Student: The target is the glutathione S-transferase-like protein LUC7 from Fusarium sp.

Target sequence: MAPFGRLYSFMPNGRVFKILAAATLNGLEIEITPYQHMVDNKTPEFRAKFPAGKVPAFEGADGLLLPESDAIAQYLAQSGPYSEQLLGRDAATSAKIRQWISFFDGEVYPHMLDLVIWRVGIAPFDQSTETKALARLEFALDVLEKHLDGRKWLVGDELTLADLTGASSLLWAFMHIIDASERKRFPSVVAWYLRTIETEEVKEVFGPPNLIDVKRVHE

Starting binder sequence: NFILKLLKILVEQFLKKVDNDDDDDDDDDYELYSLKFMFTSYYNQYKDNPEFKKLYDEVKPYLYR

The two are predicted to dock like this:
Amino acid sequence: MAPFGRLYSFMPNGRVFKILAAATLNGLEIEITPYQHMVDNKTPEFRAKFPAGKVPAFEGADGLLLPESDAIAQYLAQSGPYSEQLLGRDAATSAKIRQWISFFDGEVYPHMLDLVIWRVGIAPFDQSTETKALARLEFALDVLEKHLDGRKWLVGDELTLADLTGASSLLWAFMHIIDASERKRFPSVVAWYLRTIETEEVKEVFGPPNLIDVKRVHE
Amino acid sequence: NFILKLLKILVEQFLKKVDNDDDDDDDDDYELYSLKFMFTSYYNQYKDNPEFKKLYDEVKPYLYR
Repeated sequence: MAPFGRLYSFMPNGRVFKILAAATLNGLEIEITPYQHMVDNKTPEFRAKFPAGKVPAFEGADGLLLPESDAIAQYLAQSGPYSEQLLGRDAATSAKIRQWISFFDGEVYPHMLDLVIWRVGIAPFDQSTETKALARLEFALDVLEKHLDGRKWLVGDELTLADLTGASSLLWAFMHIIDASERKRFPSVVAWYLRTIETEEVKEVFGPPNLIDVKRVHE
Repeated sequence: NFILKLLKILVEQFLKKVDNDDDDDDDDDYELYSLKFMFTSYYNQYKDNPEFKKLYDEVKPYLYR
């Protein structure tokens, strides 16, 4: 059977895990296309398909051309038997799922990225950026901790796209930032994160848990 | 496995670039940066996986120059 579609992305790209988790849960096979960033996104062929020249970008087997990671994730979530579970069974539930997705995109992922990129050698260290990003990430973790007290999932009684987006946004934070000391402060977030990434249907996307013991600090 | 598939693609792209003997400037080598990021982030998760170890061994000399 031909794959459901093709995903173009540079790596590393933390926005891709939610896309693949949604696809895997719905049994959709996604081809990962060899892609050289700042070369392939500038070709006439790529720009004809994706005029903004940005990734991740999705090309469906049916000819759909869809940029924007959250739009791609929603489309894949909508495209299989788990659609109602992942996106909500009524308007209020769908709104809450969308609210958490917006929260992760605005309040988690940018601060996670600022904290990670110097630790992995992609950008130089900047103290002002580090101080602000850490405070913002810890505030977001506190919001999540309070919400998850007594809850298995972010919305309702089932895993949704909100949880997949959250795990995708925090994956590298747990690998590089949220060390053993931080995890003692946020036990409900830790339990929820591990539950999400170890879910049988999606665990091959996220890989085995990798929780840093002591985060790197700049001297 | 998604991470292993990605690593295979990245290693292949990098090695093709090195074999062409065309552009070995570390400042502009986005393929090398991608490998450094991926191995820094995922080594502890996958160090005992035979496919991961094979890929790591293929590029290890370049990661620490």

All structures and binding outcomes here are computer predictions, not measurements.

Is a variant with the binder mutations F2M, D21G and Y30F likely to gain or lose affinity?

Tutor: Likely neither; predicted affinity holds, so the starting design remains the current lead. In the binder's first helix, Phe2 rests against target Val16, Phe17, Leu20 and Ile32. Met2 keeps only Leu20 of these, but reaches target Val205 and forms a backbone hydrogen bond with Glu204. Binder Phe30 finds target His37 and Met38, while loop position 21 makes no lasting contact.

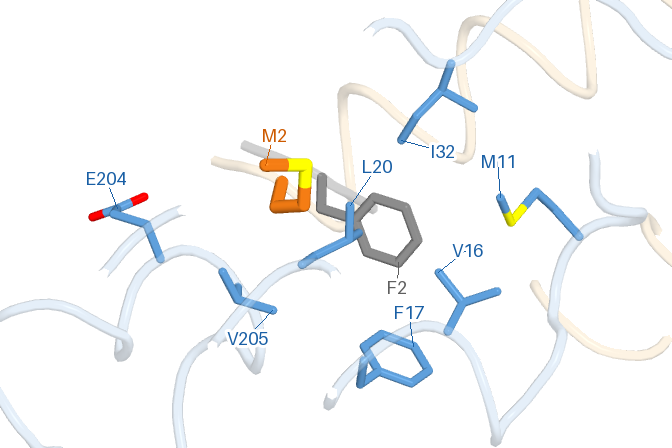
F2M among target residues including Phe17, Leu20 and Val205, with the old side chain gray, the new one orange and the target's residues blue. Throughout, dashed lines are the polar contacts of just the one model drawn; only those that persist from model to model count as bonds in the text.

Student: Is there any binding benefit from F2M with Q45V?

Tutor: Yes, a slight predicted benefit, and this becomes the current lead. Binder Met2 makes the same exchange as before. In the second helix, Val45 gives up glutamine's hydrogen bond to the backbone of target Pro208 but still lies against Pro208 and Asn210. A small nonpolar group may suit the proline ring, though neither mutation is tested alone.

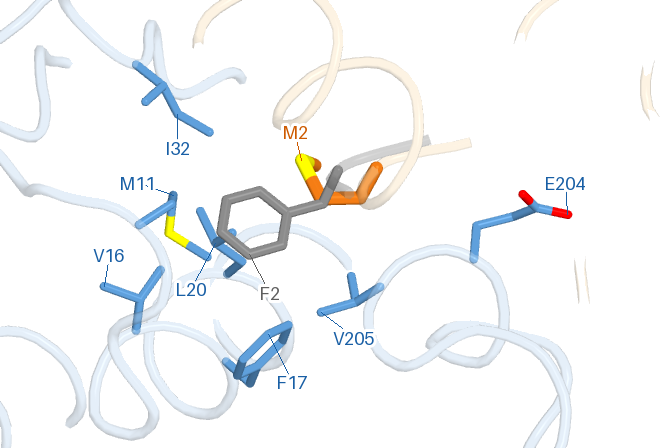
F2M beside target Phe17, Leu20, Glu204 and Val205.

Student: What is the net effect of M2I?

Tutor: No net effect is predicted, so Met2 stays. Isoleucine keeps the contacts with target Leu20 and Val205 and the backbone bond to Glu204, suggesting that either aliphatic side chain fits this patch.

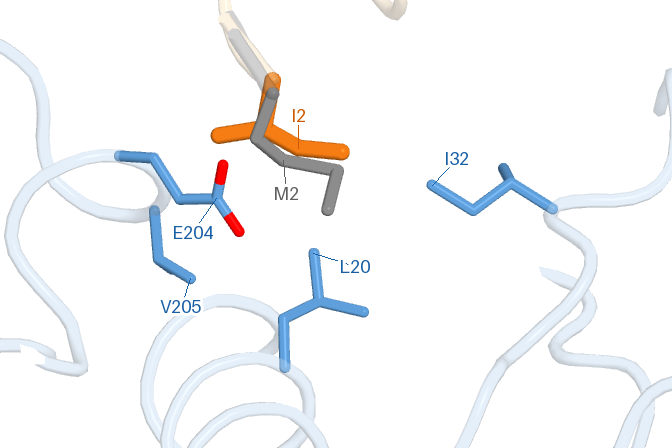
M2I with target Leu20, Ile32, Glu204 and Val205.

Student: Does combining D28Y, E31L and V45Q give a stronger binder or a weaker one?

Tutor: A weaker one in the prediction, so it is set aside. Binder Leu31 cannot make glutamate's hydrogen bond to target Gln36 and meets target Met38 instead. Binder Gln45 hydrogen bonds to target Pro208 and Asn210, and loop position 28 has no steady partner. Losing Glu31 or Val45 could explain the decline; the new hydrogen bonds evidently do not offset it.

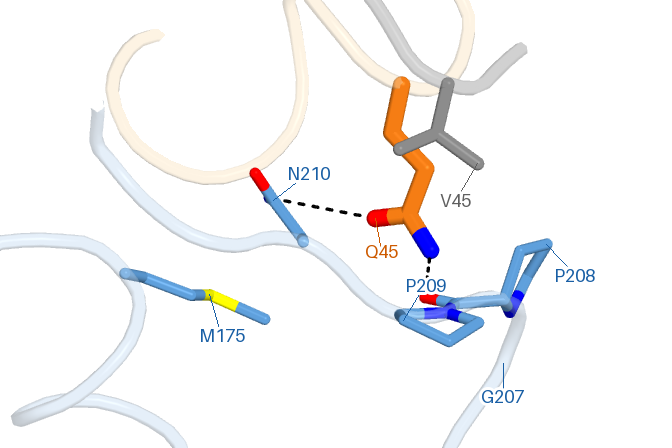
V45Q near target Pro208, Pro209 and Asn210.

Student: How does the variant with I3D, I9F and F37I rank against the current lead?

Tutor: Level in predicted binding, and it is not kept. Binder Asp3 loses isoleucine's contact with target Phe17, and position 9 moves from target Ile32 to Pro34 and Tyr35. Binder Ile37 retains target Pro12 and Trp172 but trades Val116 and Val120 for Ile122. The whole binder also shifts, which makes the individual mutations hard to judge.

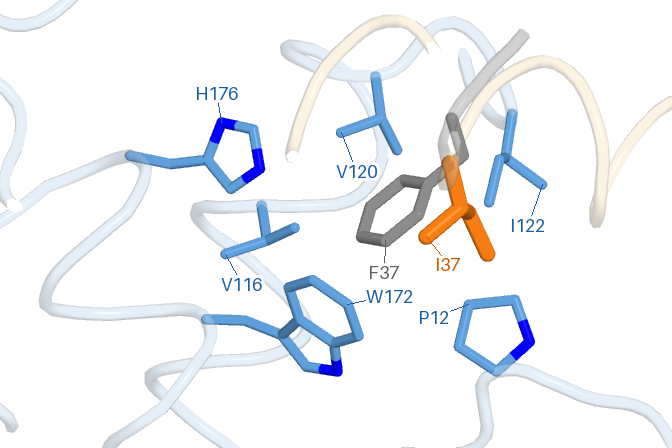
F37I among target Pro12, Val116, Val120, Ile122 and Trp172.

Student: How would you characterise the effect of Y33N?

Tutor: Favourable: predicted binding improves, and this becomes the current lead. Tyr33, in the binder's second helix, has no stable contact with the target, whereas Asn33 settles against target Ile122. This single mutation earns the credit, perhaps because a compact side chain fits beside that target loop more easily than a bulky ring.

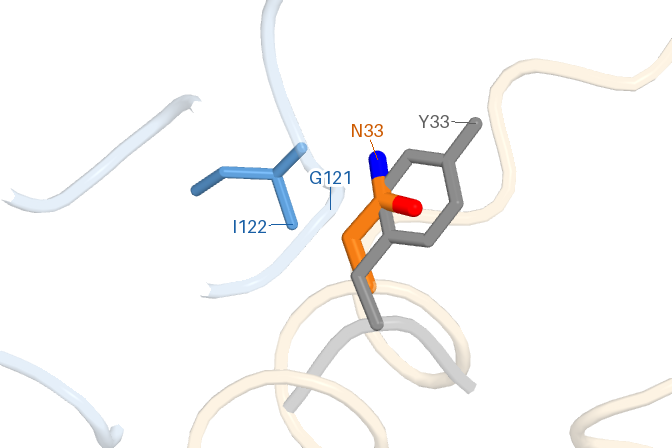
Y33N next to target Gly121 and Ile122.

Student: Are N33L, S34L and T40V together likely to raise or lower affinity?

Tutor: They are predicted to lower it, so none is kept. Binder Leu33 leaves target Ile122 and only grazes Gly121. Binder Leu34 lies against target Phe10, Met11 and Pro12, but lacks the hydroxyl through which serine bonds to the Met11 backbone. Binder Val40 loses threonine's contact with target Val120. Small polar residues seem to suit this stretch, although the blame cannot be divided.

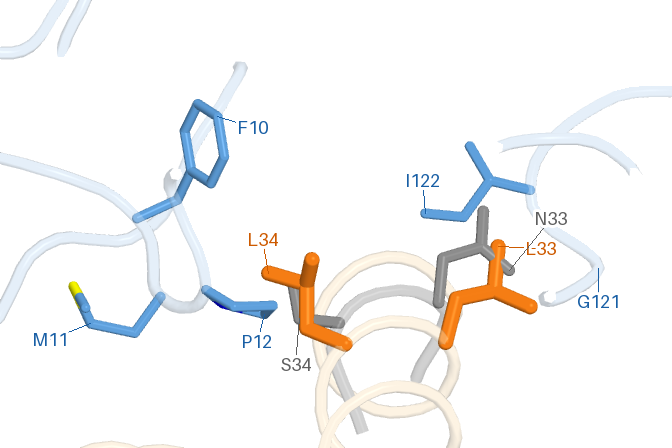
S34L and N33L with target Phe10, Met11, Pro12, Gly121 and Ile122.

Student: Does binding benefit from N1G and D27A?

Tutor: No benefit and no harm are predicted, and the current lead stands. Binder Asn1 has a backbone hydrogen bond to target Glu204, which Gly1 merely brushes, so that bond appears dispensable. Loop position 27 has no regular contact in either form.

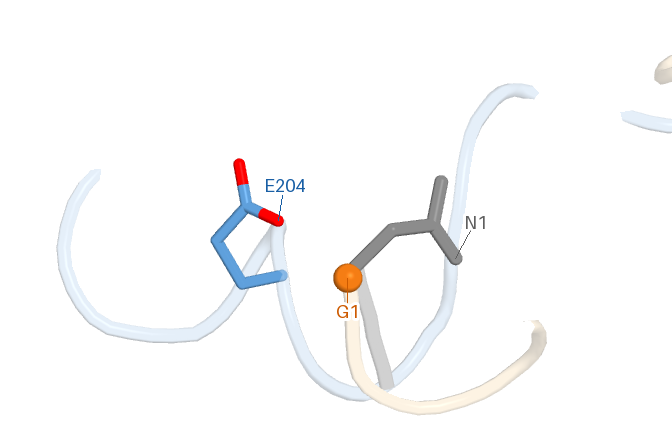
N1G beside target Glu204.

Student: What is the net effect of M2Y, I3L and T40V?

Tutor: A net loss in predicted binding, so the variant is dropped. Binder Tyr2 keeps target Leu20 and Val205 and adds Ile32, but loses the backbone bond to Glu204. Binder Leu3 still meets target Phe17, while Val40 only skims target Val120 and His176. T40V now appears in two weaker variants, which casts suspicion on it without isolating it.

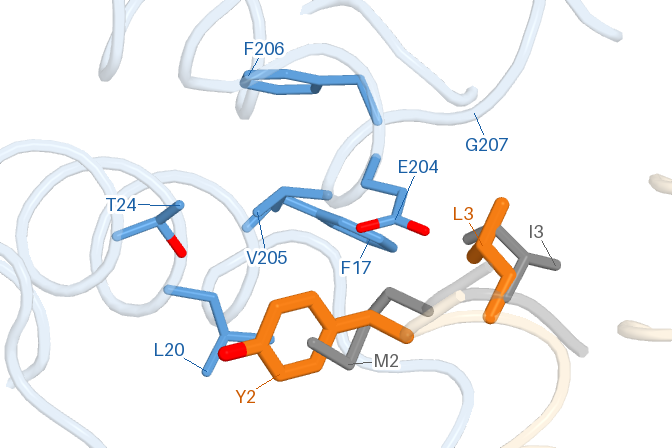
M2Y and I3L near target Phe17, Leu20, Glu204 and Val205.

Student: Is the variant with N1M, Y30F and Y42L stronger or weaker than the current lead?

Tutor: Stronger, by the prediction, and all three mutations carry forward. Binder Met1 exchanges the bond to target Glu204 for contact with Pro208. Binder Phe30 keeps target His37 and adds Phe10. The smaller binder Leu42 leaves target Met175 and hardly reaches Asn210, while binder Met38 and Ser41 gain contact with target Trp172. Better packing around those aromatic rings may explain the gain, but no single mutation can claim it.

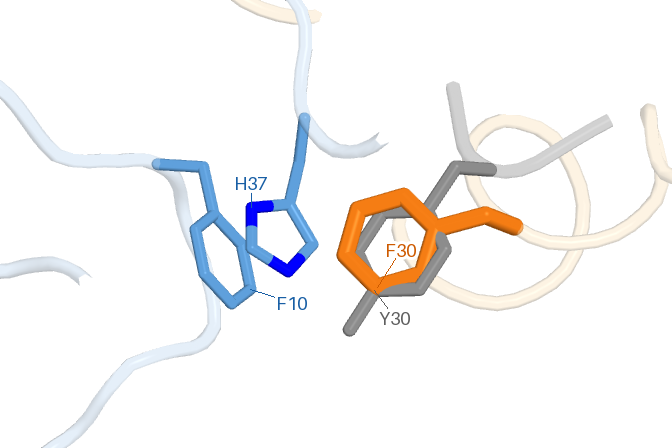
Y30F with target Phe10 and His37.

Student: Where does a variant with M38F and S41I rank?

Tutor: Far below the current lead in predicted binding, and it is discarded. Binder Met38 normally nestles against target Met11, Pro12 and Trp172. Binder Ser41 touches that tryptophan too, and hydrogen bonds to target His176 and, through its backbone, Asn210. The variant cannot be placed reliably on the target, so its contacts are unknown. A rigid ring and a branched side chain may overcrowd this area.

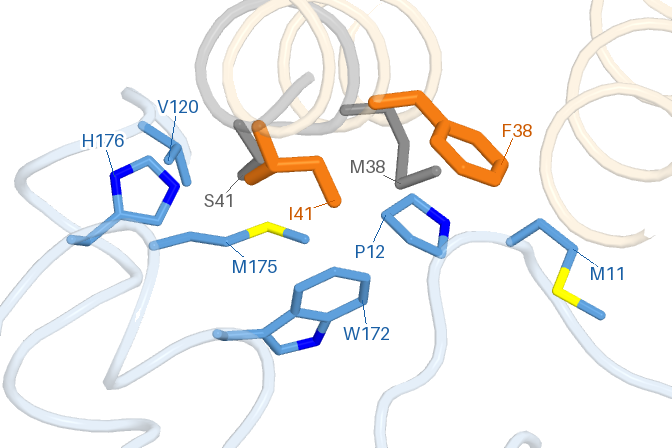
S41I and M38F with target Met11, Pro12, Trp172 and His176.

Student: How do L6Q, D19K and K36R affect binding?

Tutor: Unfavourably: predicted binding suffers, and the current lead stays. Binder Gln6 sits against target Met11 and Ile32 as leucine does, but puts a polar amide among nonpolar groups, a plausible cost. Binder position 19 has no steady contact, and position 36 only brushes the target loop around Gly121 with either side chain.

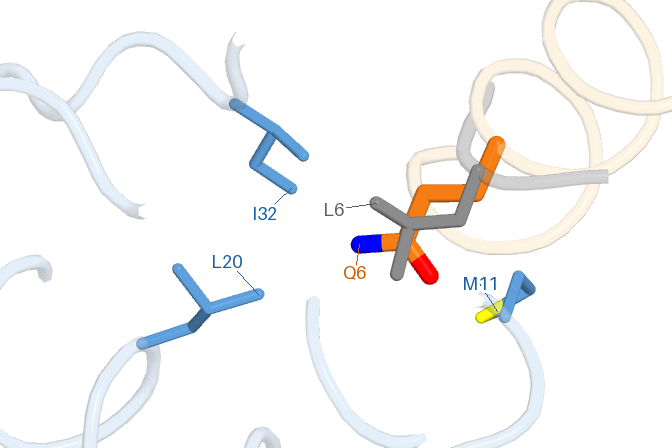
L6Q among target Met11, Leu20 and Ile32.

Student: Is Q13L with K36R likely to gain or lose affinity?

Tutor: Neither; affinity is expected to hold, and the pair is not adopted. Binder Leu13 replaces a hydrogen bond to the backbone of target Tyr35 with packing along Pro34, Tyr35 and Gln36, apparently an even trade. Binder Arg36 is again peripheral, which points further toward L6Q as the previous variant's problem.

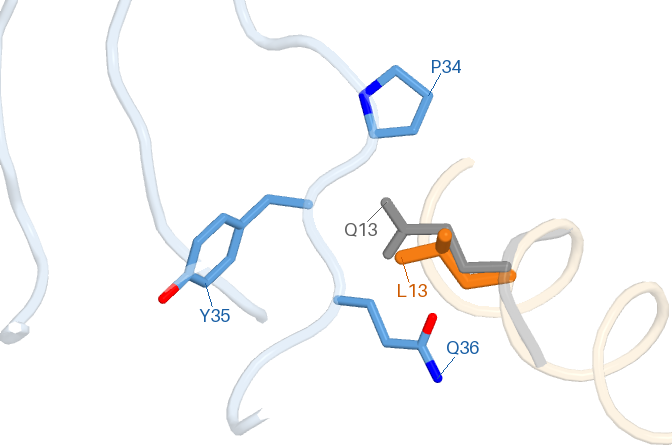
Q13L alongside target Pro34, Tyr35 and Gln36.

Student: Any binding benefit from F30L?

Tutor: No predicted benefit, and no harm, so Phe30 remains. Leucine leaves target Phe10 and His37 for target Met38. An aromatic ring seems optional here, possibly because another nonpolar partner is within reach.

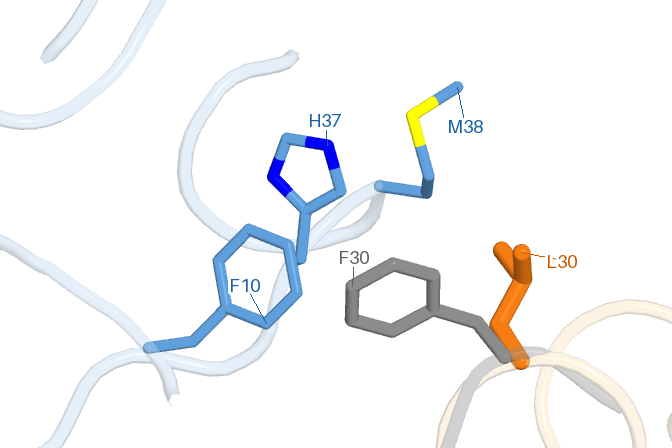
F30L near target Phe10, His37 and Met38.

Student: What is the net result of F30E, E31L and L42Y?

Tutor: A predicted loss in binding, so none carries forward. Binder Glu30 leaves target Phe10 and His37 and brings a charge up to target Met38. Binder Leu31 touches target Gln36 without the former hydrogen bond, and binder Tyr42 meets target Trp172 and Met175. Binder Met2 also loses its hold on target Glu204 and Val205. Both variants containing E31L fare worse, though both also undo an adopted mutation.

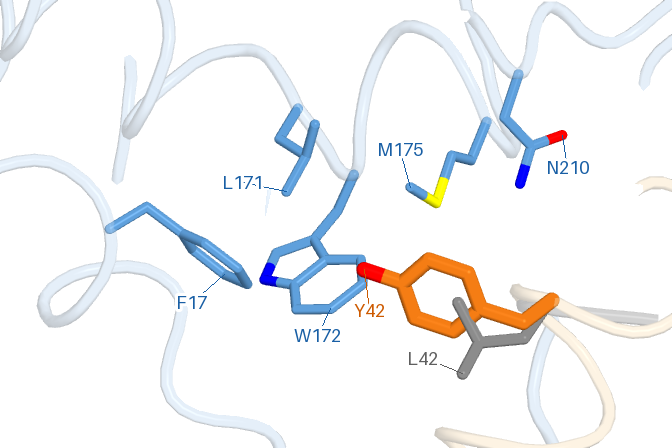
L42Y beside target Trp172, Met175 and Asn210.

Student: Does F37W make a stronger binder or a weaker one?

Tutor: Neither; it is modelled as binding equivalently, and Phe37 stays. Tryptophan keeps target Pro12, Val116, Val120 and Trp172 and extends to Leu113, Ile117 and Ile122. This hydrophobic pocket has room for the larger ring, but the contacts do not explain why filling it brings no gain.

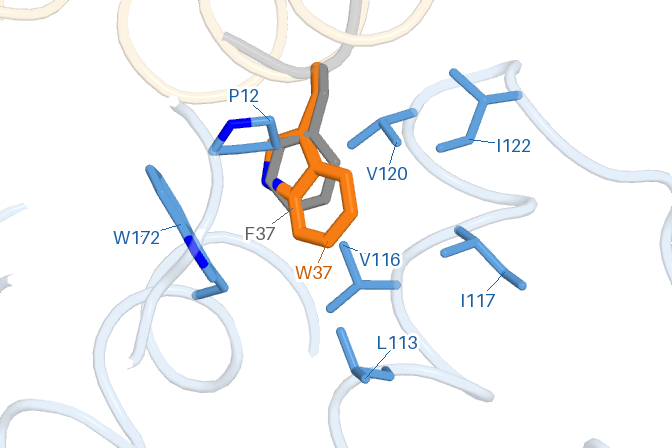
F37W among target Pro12, Leu113, Val116, Ile117, Val120, Ile122 and Trp172.

Student: How should I3M be ranked against the current lead?

Tutor: Level with it in predicted binding, so Ile3 is retained. Methionine keeps target Phe17 but loses Trp172, while binder Leu6 gains contact with that same phenylalanine. The first helix may be redistributing its nonpolar contacts at little cost.

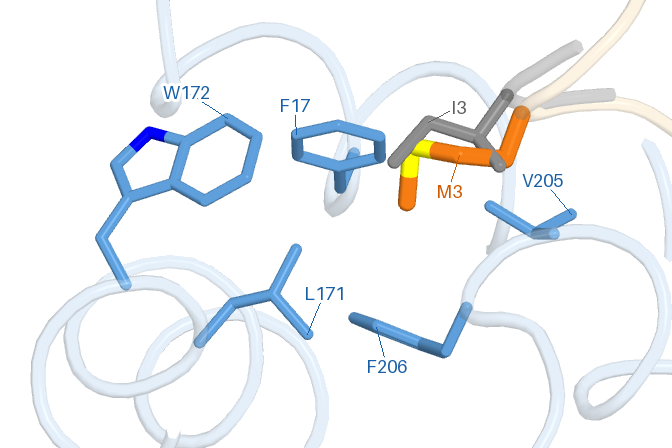
I3M near target Phe17, Trp172 and Phe206.

Student: How would you describe the effect of M1G with N44P?

Tutor: Neutral: computed binding is unaltered, and the current lead stands. Binder Gly1 gives up methionine's contact with target Pro208, and binder Pro44 loses asparagine's hydrogen bond to target Asn210. Proline often disrupts helices, yet it seems tolerated here, and neither lost interaction looks essential.

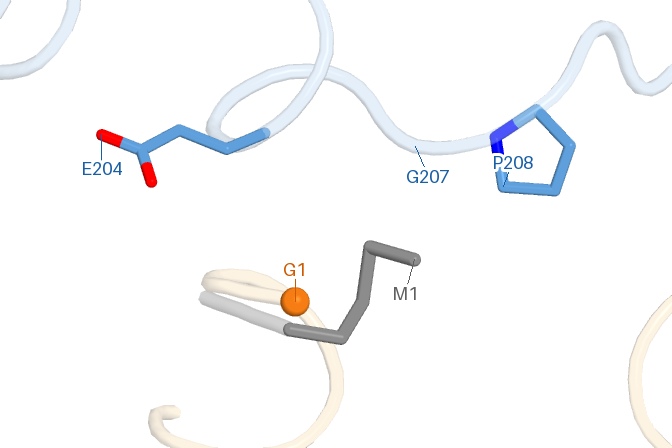
M1G with target Glu204, Gly207 and Pro208.

Student: Is a variant with L10M, F30T and K36Q likely to gain or lose affinity?

Tutor: Likely neither; predicted affinity holds, and it is not taken up. Binder Met10 presses more closely on target Met11, while binder Thr30 keeps target His37 but loses Phe10. Binder Gln36 turns a glancing contact into hydrogen bonding with the backbone of target Val120 and Gly121. Losses elsewhere, including binder Met2's bond to target Glu204, may cancel these additions.

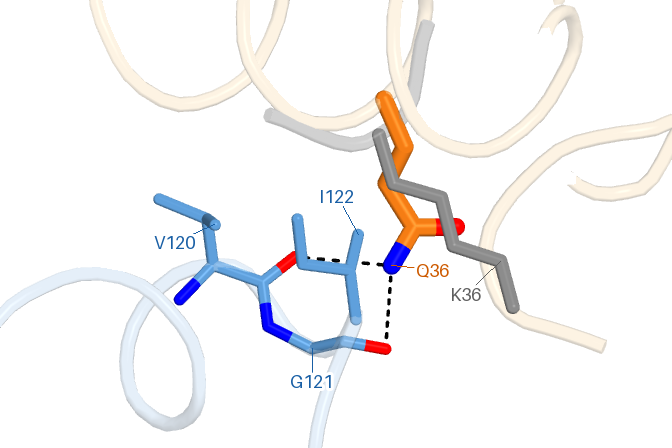
K36Q beside target Val120, Gly121 and Ile122.

Student: Which design is best overall?

Tutor: The one carrying N1M, F2M, Y30F, Y33N, Y42L and Q45V. It is predicted to bind far better than the starting design, with moderate confidence in the modelled interface.

Its sequence: MMILKLLKILVEQFLKKVDNDDDDDDDDDFELNSLKFMFTSLYNVYKDNPEFKKLYDEVKPYLYR

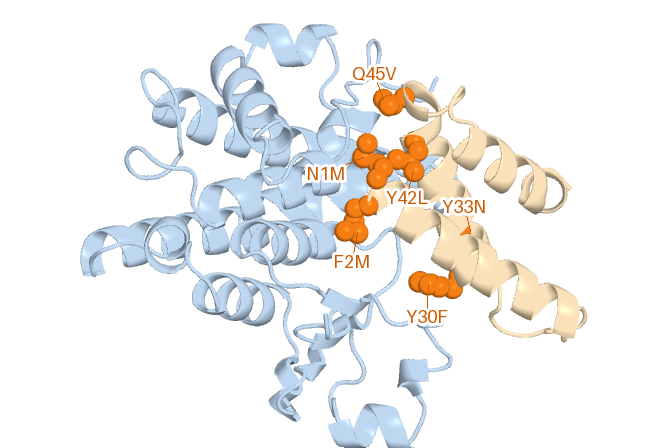
The final complex, with the target pale blue, the binder pale orange and the side chains that differ from the start as orange spheres.

Student: What does this target want from a binder?

Tutor: The predictions favor two helices that offer nonpolar surfaces, interspersed with polar residues that have specific partners. On the first helix, binder Met2, Ile3, Leu6 and Ile9 cover target Met11, Phe17, Leu20, Ile32 and Val205. Methionine and isoleucine serve about equally at positions 2 and 3.

On the second helix, they favor a hydrophobic residue at 37, with phenylalanine and tryptophan equivalent, and methionine at 38, both facing target Pro12 and Trp172. The clearest single gain is the compact binder Asn33 beside target Ile122. Binder Glu31, Ser34 and Ser41 look worth keeping for their hydrogen bonds to target Gln36, the Met11 backbone and His176, respectively, as does binder Thr40 against target Val120. Binder Leu42 and Val45 belong to improved combinations, while positions 1, 13, 30, 36 and 44 tolerate some variety.

Above all, the predictions argue against placing a rigid ring at 38 together with a bulky branched residue at 41. They also disfavor variants that make 31, 34 or 40 nonpolar, or 6 polar, although that evidence comes from combined mutations. Extra contact alone does not reliably improve predicted binding, so each side chain's size and polarity should match the patch it faces.